# Reading a Nanobody Interface Through Its Variants

The starting design is a nanobody (VHH) directed at a DUF4258 domain-containing protein, and it has no reliably predicted way of sitting on that target. All structures and binding effects here are computed predictions, with no experimental measurements behind them.

Target sequence: MELTIENLRTLASSGQIFLTAHSQARLYERGILLADIRQAIQSGKIIEYRPEDYRCPSCLVLGVNLAGRWLHVVCGIHEDALWIITAYWPDLDHWNATYTERKKKGE

Starting nanobody: QLQLVESGGGLVQAGGSLRLSCTASGSVDSMGWFRQGPGKEREFVAVIMWGGGLTYYVDSVKGRFTISRDNAKNTLYLQMNSLKSEDTAVYYCAAQTSKGGNRFNYWGKGTRVTVSS

Predicted complex (target, then binder):
């Protein structure tokens, strides 16, 4: 299954979202629920691709949760399943005003 | 101290239109509209990212409501068309800033919209 926003939305709506124990712990610390991730994928767009050379491609999605809060989700498709690598609430210390481009050092 | 002031609410017949406004007193990352209907919890309606105009709407209002902004006036709008009785609610303007971790930390007092059949 190709890494496209359409395929991500299908997987997020139809089934299980998989996380490692490490990813789950980070999401818990950040107050990010699985429902936040589903909504961000449903509402969002891919703003970065992170090609992998032998495992699975991943991408960065920018979307919103059910409360209108902007969220970054790093995820991929492996064996036709959706895997969440990480997610976080973007901020302007590290990102431009649209949360689409990283700030350079010294900005 | 960020202040949000809504206006534009009122009584309208089903199928009619209203335009809500909200003026912010300072810088914002994004602004949005929420609403609370009789006997219901507050729900998200629409949000716009201030620095690029990316928008998102709850499904029940897609195609009927349009969120927009005027950067020169620092003003958020909600154009509500094809209004239904279920759109009756107090509508709240809300804002996110970078200092709040992009949370909706600032809220207006609300403006009442009543849609009669």
């Amino acid at each position: 299954m190709e890494l496209t926003i359409e395929n991500l939305r299908t997987l997020a709506s139809s089934g299980q979202i998989f996380l490692t124990a490490h990813s789950q712990a980070r999401l818990y610390e950040r107050g990010i629920l699985l429902a936040d991730i589903r909504q961000a994928i449903q509402s969002g767009k891919i703003i970065e691709y992170r090609p992998e050379d032998y495992r699975c491609p991943s991408c960065l999605v920018l979307g919103v949760n059910l409360a209108g809060r902007w969220l970054h989700v790093v995820c991929g498709i492996h064996e036709d399943a959706l895997w969440i690598i990480t997610a976080y609430w973007p901020d302007l210390d590290h990102w431009n005003a649209t949360y689409t481009e990283r700030k350079k050092k010294g900005e | 101290q960020l202040q949000l002031v809504e206006s534009g609410g009122g009584l309208v017949q089903a199928g009619g239109s209203l335009r809500l406004s909200c003026t912010a007193s300072g810088s914002v990352d994004s602004m949005g509209w929420f609403r609370q209907g009789p006997g219901k919890e507050r729900e998200f309606v629409a949000v716009i990212m201030w620095g690029g105009g990316l928008t998102y709407y709850v499904d029940s209002v897609k195609g009927r409501f349009t969120i927009s902004r005027d950067n020169a006036k620092n003003t958020l709008y909600l154009q509500m068309n094809s209004l239904k009785s279920e759109d009756t609610a107090v509508y709240y303007c809300a804002a996110q800033t970078s200092k709040g971790g992009n949370r909706f930390n600032y809220w207006g007092k609300g403006t009442r919209v009543t849609v009669s059949s």

Numbering runs sequentially along each chain and follows no antibody scheme. Every swap is in the nanobody, whose binding loops are CDR1, CDR2 and CDR3, and target residues are always marked as such. Each variant is built on and compared with the baseline, the best design so far.

## 1. V28T and S98V

Problem: V28T adds a hydroxyl to CDR1, while S98V removes one from CDR3. How does the exchange fare?

Solution: The variant underperforms in silico. Neither design can be placed on the target with confidence, so contacts cannot explain the drop. The start remains the baseline.

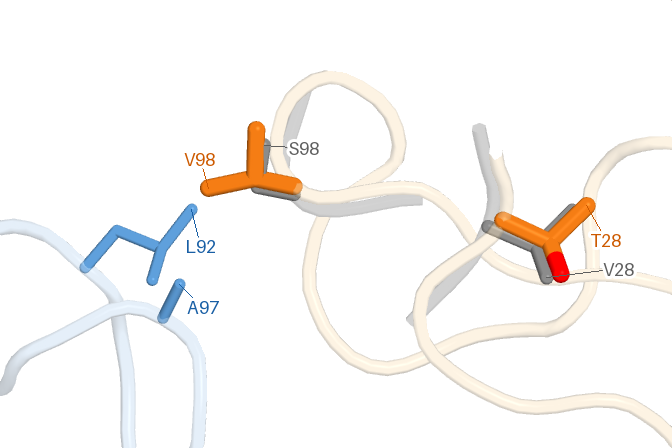
S98V and V28T near target L92 and A97, with the old binder laid onto the new pose, old side chains gray, new ones orange and target residues blue. In every panel, a dashed line is a polar contact in that particular model; some don't hold up in repeat predictions, and the text doesn't count them.

## 2. G101Y and N102Y

Problem: What happens when G101Y and N102Y put adjacent aromatic rings into CDR3?

Solution: Computed binding goes down, and neither swap is kept. The placement is still uncertain. Bulky rings may restrict the loop, but no dependable contacts support that reading.

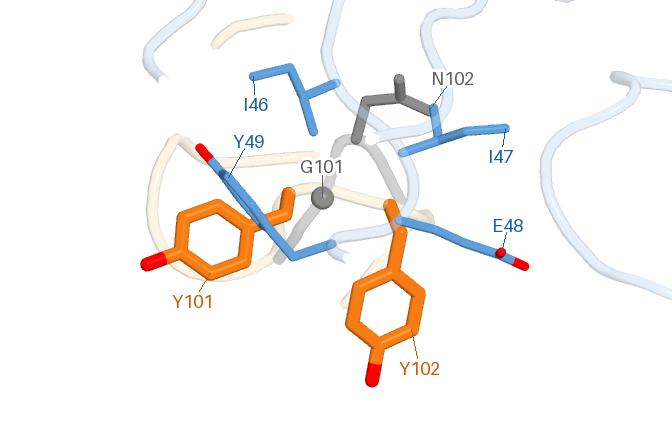
N102Y and G101Y with target I46, I47, E48 and Y49, the old binder overlaid on the new pose.

## 3. D29N and G51S

Problem: D29N neutralizes a negative charge in CDR1, and G51S gives CDR2 a small polar side chain. What follows?

Solution: Computed binding goes up sharply, and both swaps enter the baseline. The nanobody now takes a defined position, although N29 only grazes target L92 and A97, and S51 just reaches target T98. Such light contacts hardly explain the gain. Losing a charge near target D91 and D93 might ease repulsion, or serine might steady CDR2, but neither swap is tested alone.

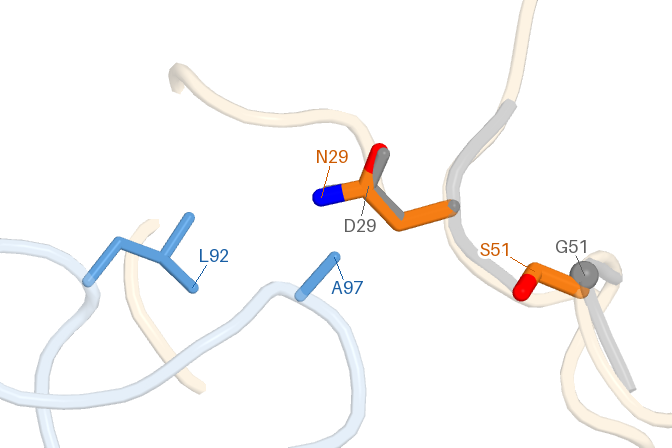
D29N and G51S with target L92 and A97, the old binder overlaid on the new pose.

## 4. N102I and F104S

Problem: In CDR3, N102I replaces an amide with a branched hydrocarbon, and F104S replaces a ring with a hydroxyl. Which way does the prediction move?

Solution: The variant underperforms badly in silico and is dropped. In the baseline, N102 lies against target R69, hydrogen-bonds to it and pairs backbone to backbone with target W70. F104 covers target G68, where the lack of a side chain lets a ring approach closely. The variant has no reliable placement, suggesting that at least one of these residues is an anchor.

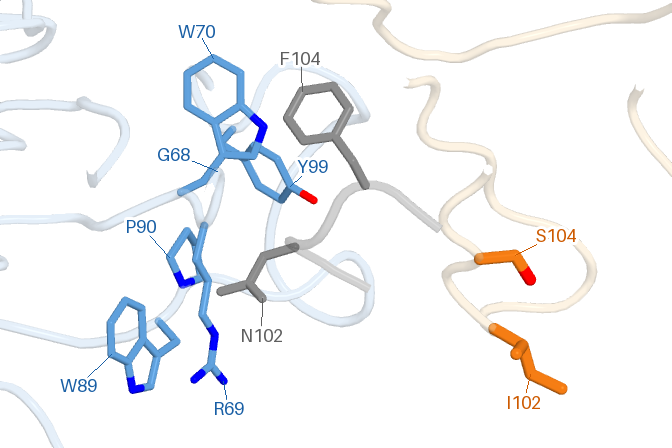
N102I and F104S laid onto the earlier pose, beside target G68, R69 and W70.

## 5. T55N and R103W

Problem: T55N brings an amide into CDR2, and R103W trades a CDR3 charge for a large ring. What is the effect?

Solution: Computed binding goes down steeply, so the baseline stands. N55 keeps the backbone hydrogen bond to target K45, and W103 rests on target R69 without arginine's like charge. However, F44 loses its backbone pairing with target L66, G101 its bond to target Y99, and N102 its packing against target R69. These losses plausibly outweigh any relief from repulsion.

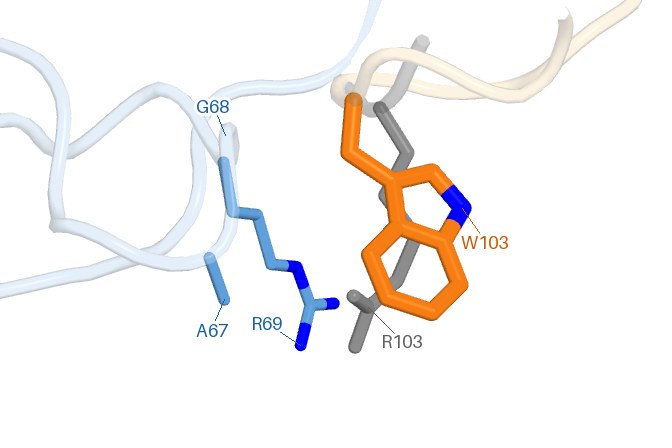
R103W beside target A67, G68 and R69.

## 6. T55W, Y56M and N102L

Problem: T55W and Y56M reshape the end of CDR2, while N102L makes CDR3 more hydrophobic. How do they do together?

Solution: They underperform by a wide margin in silico and are discarded. The baseline's Y56 nestles among target G44, K45, L62 and W70, a patch suited to a broad ring. With both that ring and the N102 amide gone, the pose becomes uncertain, and no single swap can be blamed.

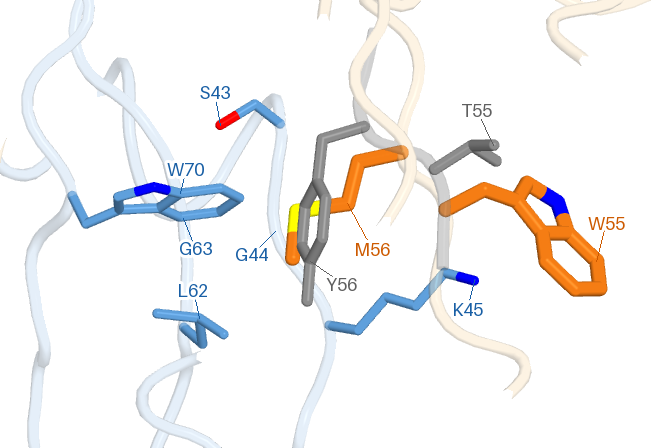
Y56M and T55W near target G44, K45, L62 and W70.

## 7. Y56W, S98V and G101V

Problem: What if Y56W enlarges the ring while S98V and G101V add valines to CDR3?

Solution: Computed binding goes down, leaving the baseline unchanged. W56 keeps tyrosine's partners, reaches target S43 and hydrogen-bonds to the target L62 backbone. V98, like serine, only brushes target L92. V101 loses glycine's backbone bond to target Y99, while N102 loses its hold on target R69 and its backbone pairing with target W70. A disturbed CDR3 may cost more than the added contacts supply.

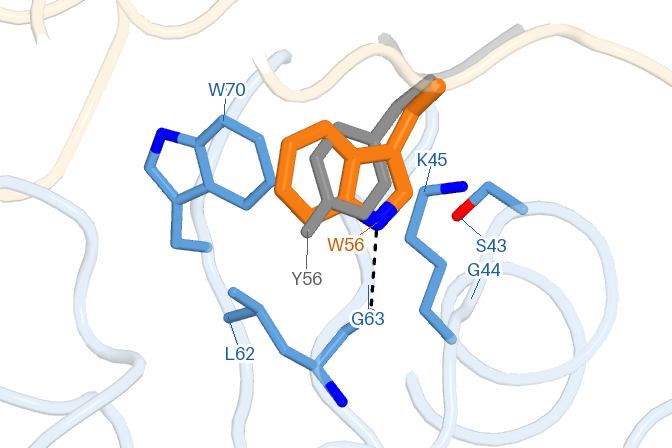
Y56W among target S43, K45, L62 and W70.

## 8. N29I, Y56V and N102L

Problem: N29I, Y56V and N102L put branched hydrocarbons at three separate sites. Is that a favorable trade?

Solution: In silico, this variant underperforms heavily and is set aside. N29 has little contact to lose, but valine cannot span the target patch under Y56, and leucine lacks the hydrogen-bonding amide of N102. Either loss could explain why no dependable pose emerges.

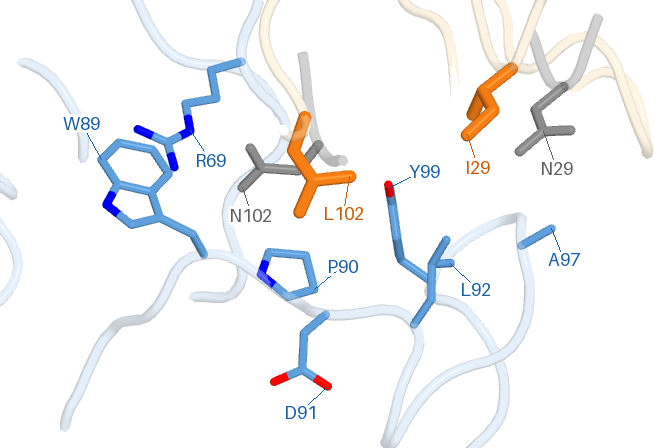
N102L and N29I with target R69, P90, L92 and A97.

## 9. Y56R and R103Q

Problem: Y56R adds a positive charge beside CDR2, and R103Q removes one from CDR3. What does moving the charge do?

Solution: It sends computed binding far down, and the baseline stays. R56 meets target S43, V64 and W70 but gives up tyrosine's packing against target K45 and L62. Q103 still leans on target R69. Despite some new contacts elsewhere, the backbone bonds from F44 to target L66 and from T55 to target K45 disappear, suggesting a shifted fit.

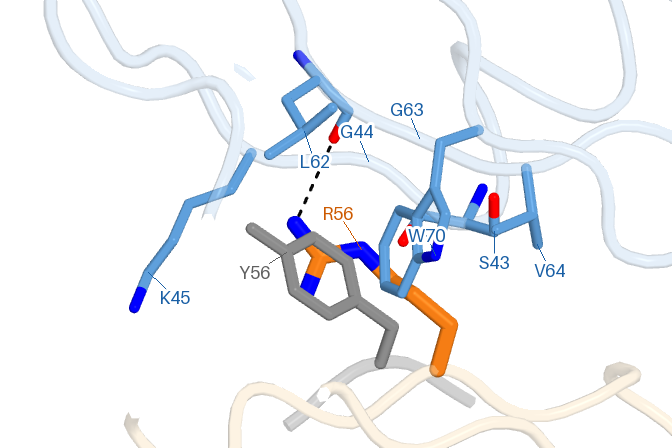
Y56R near target S43, K45, V64 and W70.

## 10. L54S, S98V and N105Q

Problem: L54S shrinks a CDR2 side chain, while in CDR3 S98V adds hydrophobic bulk and N105Q lengthens an amide. How does this variant compare?

Solution: It outperforms the baseline in silico, and all three swaps carry forward. L54 only skims target T100, and S54 has no lasting contact. V98 now sits against target L92, a natural hydrophobic pairing, while position 105 remains off the interface. Elsewhere, F44 gains target S43 and M49 gains target Y99, though Y56 leaves target G44. Better packing may explain the gain, but the credit cannot be divided, and S98V also appears in two losing variants.

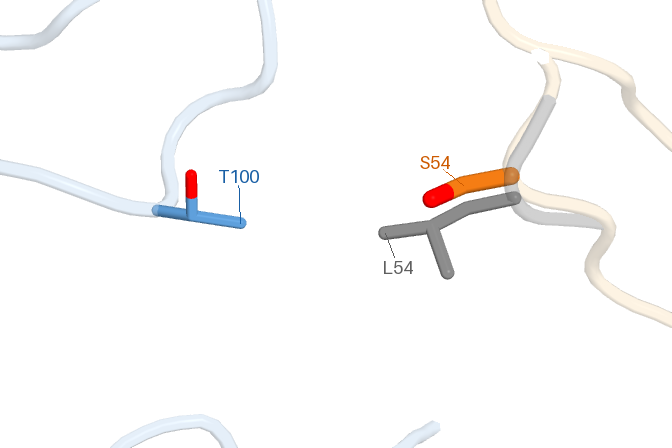
L54S beside target T100.

## 11. Q96Y and N102T

Problem: Q96Y and N102T exchange two CDR3 amides for hydroxyl-bearing side chains. How does the design respond?

Solution: Computed binding goes down a long way, and both swaps are dropped. The baseline's Q96 hydrogen-bonds to target Y99, while N102 bonds to target R69 and the backbones of target W70 and P90. The variant has no settled pose, so polarity alone may not replace the reach and geometry of these amides.

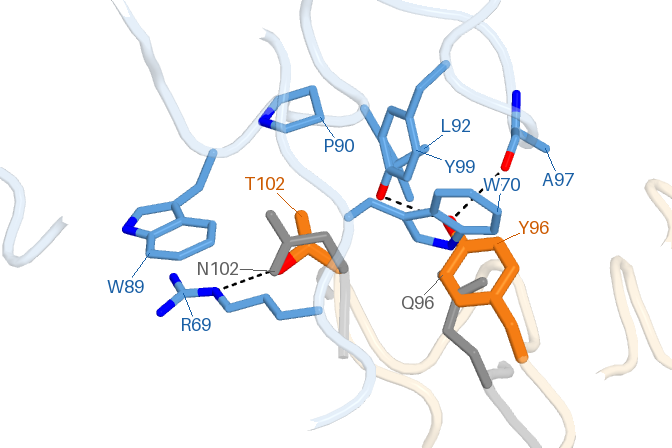
N102T and Q96Y with target R69, W70, P90 and Y99.

## 12. Q96V, R103Q and F104T

Problem: What comes of trimming three CDR3 side chains with Q96V, R103Q and F104T?

Solution: The result strongly underperforms in silico and is not kept. Valine cannot reproduce the Q96 bond to target Y99, and threonine offers target G68 much less surface than F104. Removing the like charge near target R69 apparently does not compensate, although the uncertain pose hides the details.

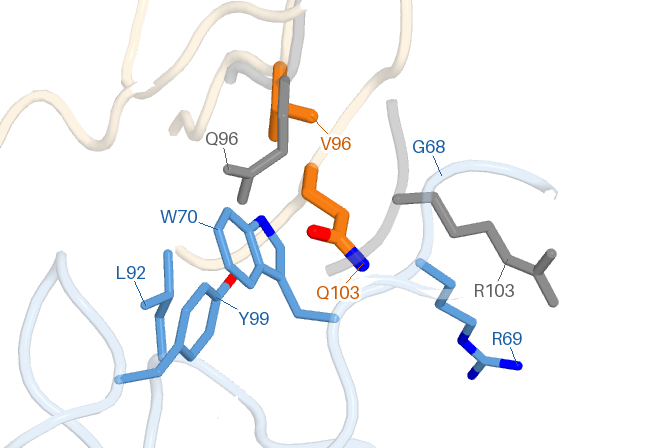
R103Q and Q96V laid onto the earlier pose, near target G68, R69 and Y99.

## 13. Y56I and N102Y

Problem: Y56I removes a ring beside CDR2, and N102Y adds one to CDR3. Where does that leave the design?

Solution: Computed binding goes down markedly, so the baseline holds. No trustworthy placement remains. Isoleucine lacks the flat face that Y56 presents to target K45, L62 and W70, and tyrosine may be too large for the polar niche of N102.

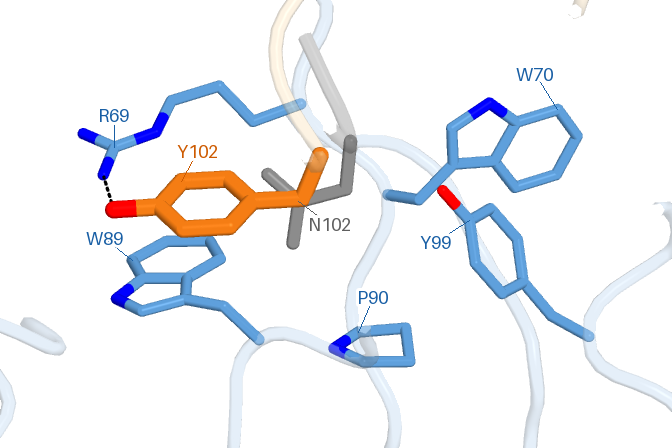
N102Y among target R69, W70, W89, P90 and Y99.

## 14. V98I, N102V and R103Y

Problem: V98I, N102V and R103Y all make CDR3 more hydrophobic. Does that suit this surface?

Solution: The variant underperforms severely in silico and is rejected. The original residues meet target L92, R69 and W70, whereas their replacements cannot be positioned reliably. V98I is chemically mild, so the lost N102 amide or the new ring at 103 seems the likelier cause.

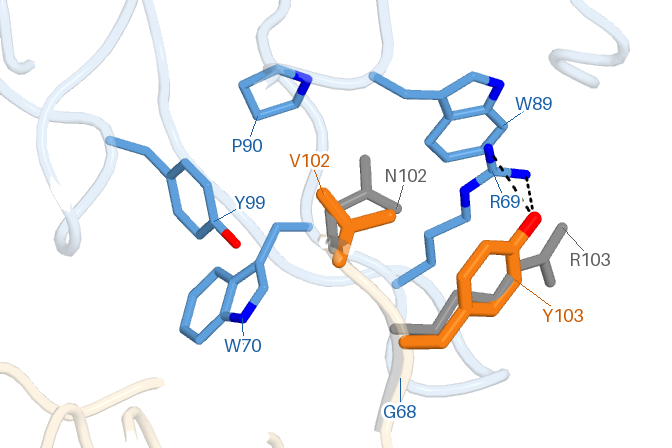
N102V and R103Y near target G68, R69, W70 and P90.

## 15. S30A and Q105N

Problem: S30A removes a CDR1 hydroxyl, and Q105N restores the shorter amide in CDR3. What do these small changes bring?

Solution: Computed binding goes up, making this the baseline. S30 only grazes target W70, A30 has no persistent contact, and position 105 has none either way. N29 even loses a hydrogen bond to the target A97 backbone. The contacts do not explain this gain.

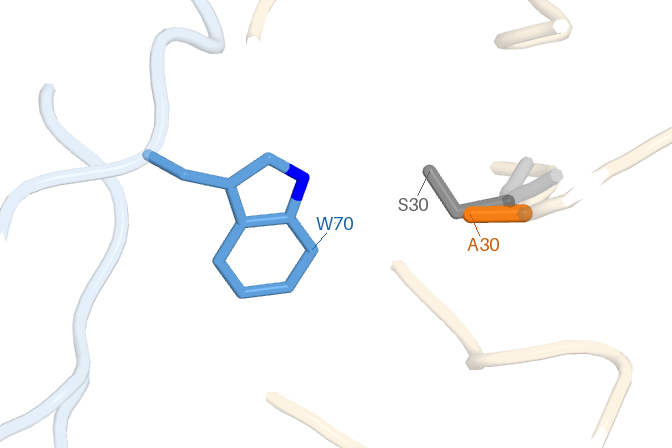
S30A beside target W70.

## 16. Y56G and V98F

Problem: Y56G removes a side chain entirely, while V98F puts a ring into CDR3. How does the balance fall?

Solution: In silico the pair greatly underperforms, and neither is retained. Glycine has no side chain to lay against target K45, L62 and W70, and phenylalanine may crowd the spot where V98 now lightly meets target L92. Either could account for the loss of a defined pose.

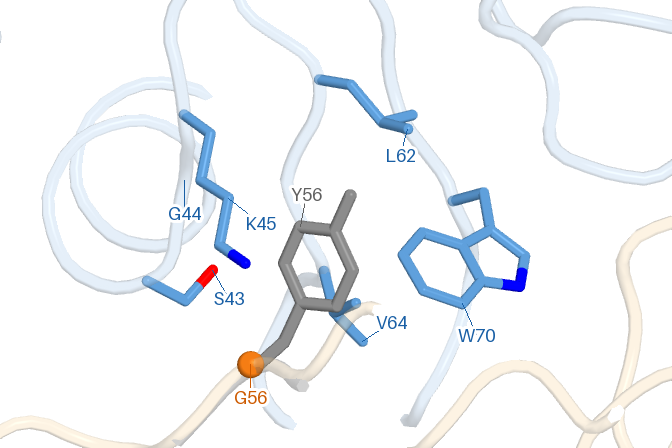
Y56G laid onto the earlier pose, with target K45, L62 and W70.

## 17. S54L and K99R

Problem: S54L returns leucine to CDR2, and K99R exchanges one positive CDR3 residue for another. Does the ranking change?

Solution: Yes, computed binding goes down, and the baseline is kept. S54 skims target K45, but L54 makes no stable contact, nor does either residue at 99. G101 loses its backbone bond to target Y99, although N29 and N102 gain bonds to the target backbone. The result fits a preference for serine at 54, without isolating it.

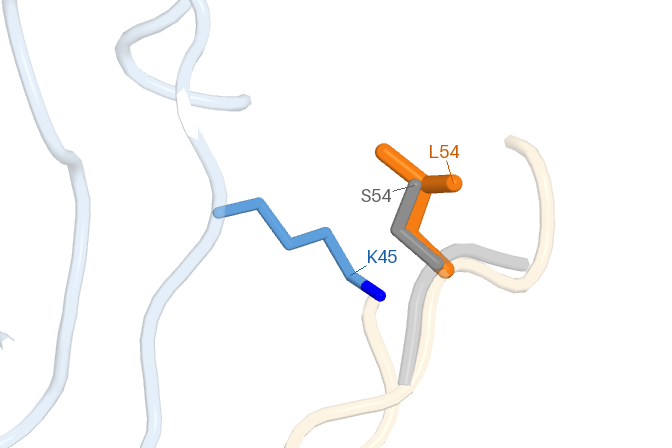
S54L beside target K45.

## 18. Y56S and N102M

Problem: Y56S keeps a hydroxyl without the ring, and N102M substitutes a flexible, nonpolar chain. What is the outcome?

Solution: This combination underperforms substantially in silico and is left behind. Serine is probably too short to reach across target K45, L62 and W70, and methionine cannot match asparagine's hydrogen bonding near target R69 and P90. The variant's position is unresolved.

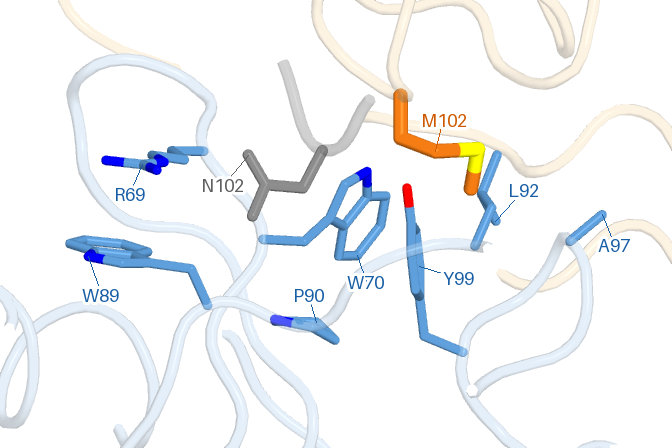
N102M laid onto the earlier pose, near target R69, W70 and P90.

## 19. N102R and F104L

Problem: N102R offers a long, charged hydrogen-bond donor, and F104L stays hydrophobic without a ring. How do they fare?

Solution: Computed binding goes down sharply, and the baseline remains. Arginine would bring extra length and a like charge close to target R69, while leucine lacks the flat face F104 lays over target G68. Both explanations are inferences, since the variant has no reliable pose.

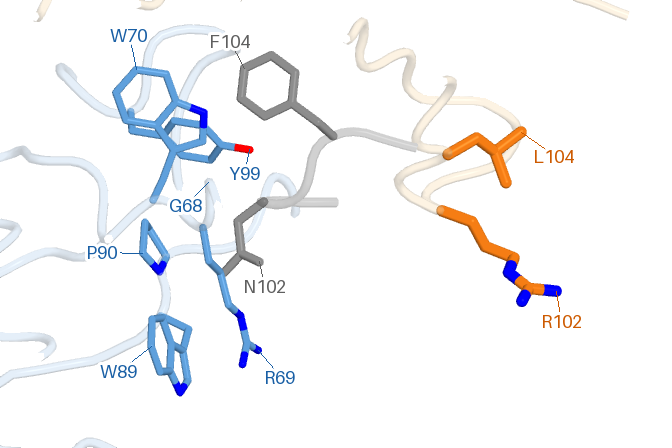
N102R and F104L laid onto the earlier pose, with target G68, R69 and W70.

## What this target wants from a binder

The best design overall is variant 15, which carries D29N, S30A, G51S, L54S and S98V. It far outperforms the start in silico, and its interface is predicted with moderate confidence.

Final nanobody: QLQLVESGGGLVQAGGSLRLSCTASGSVNAMGWFRQGPGKEREFVAVIMWSGGSTYYVDSVKGRFTISRDNAKNTLYLQMNSLKSEDTAVYYCAAQTVKGGNRFNYWGKGTRVTVSS

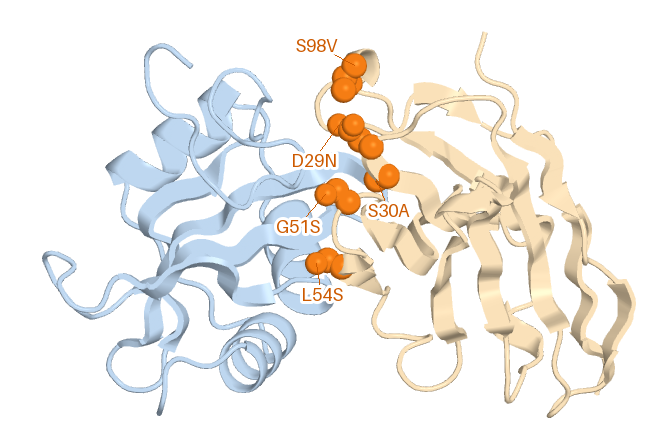
The whole final complex, with the target pale blue, the binder pale orange and side chains that differ from the start as orange spheres.

The modelled site centers on target strand residues K45, L62, V64, G68, R69 and W70, flanked by loops bearing target L66, P90 and Y99. The nanobody's framework supplies much of the packing. F34 covers target G68, E43 leans on target L66, V47 and nearby M49 meet target W70, and F44 lies against target S43, V64 and L66. Backbone hydrogen bonds link F44 to target L66, T55 to target K45 and G101 to target Y99.

The predictions favor tyrosine at 56, spread across target K45, L62 and W70, and asparagine at 102, a compact amide bonded among target R69, W70 and P90. They also favor keeping the Q96 amide for target W70 and Y99, glycine at 101, and the F104 ring over target G68. R103 appears worth retaining despite its like-charged neighbor, target R69. Every variant that alters these positions underperforms in silico, though always with several swaps at once.

Around the edges, the predictions favor neutral N29, small residues at 30, 51 and 54, and a modest hydrophobic side chain at 98, taken as a set. They argue against removing the ring at 56, replacing the amide at 102, or adding bulk at the expense of the backbone hydrogen bonds.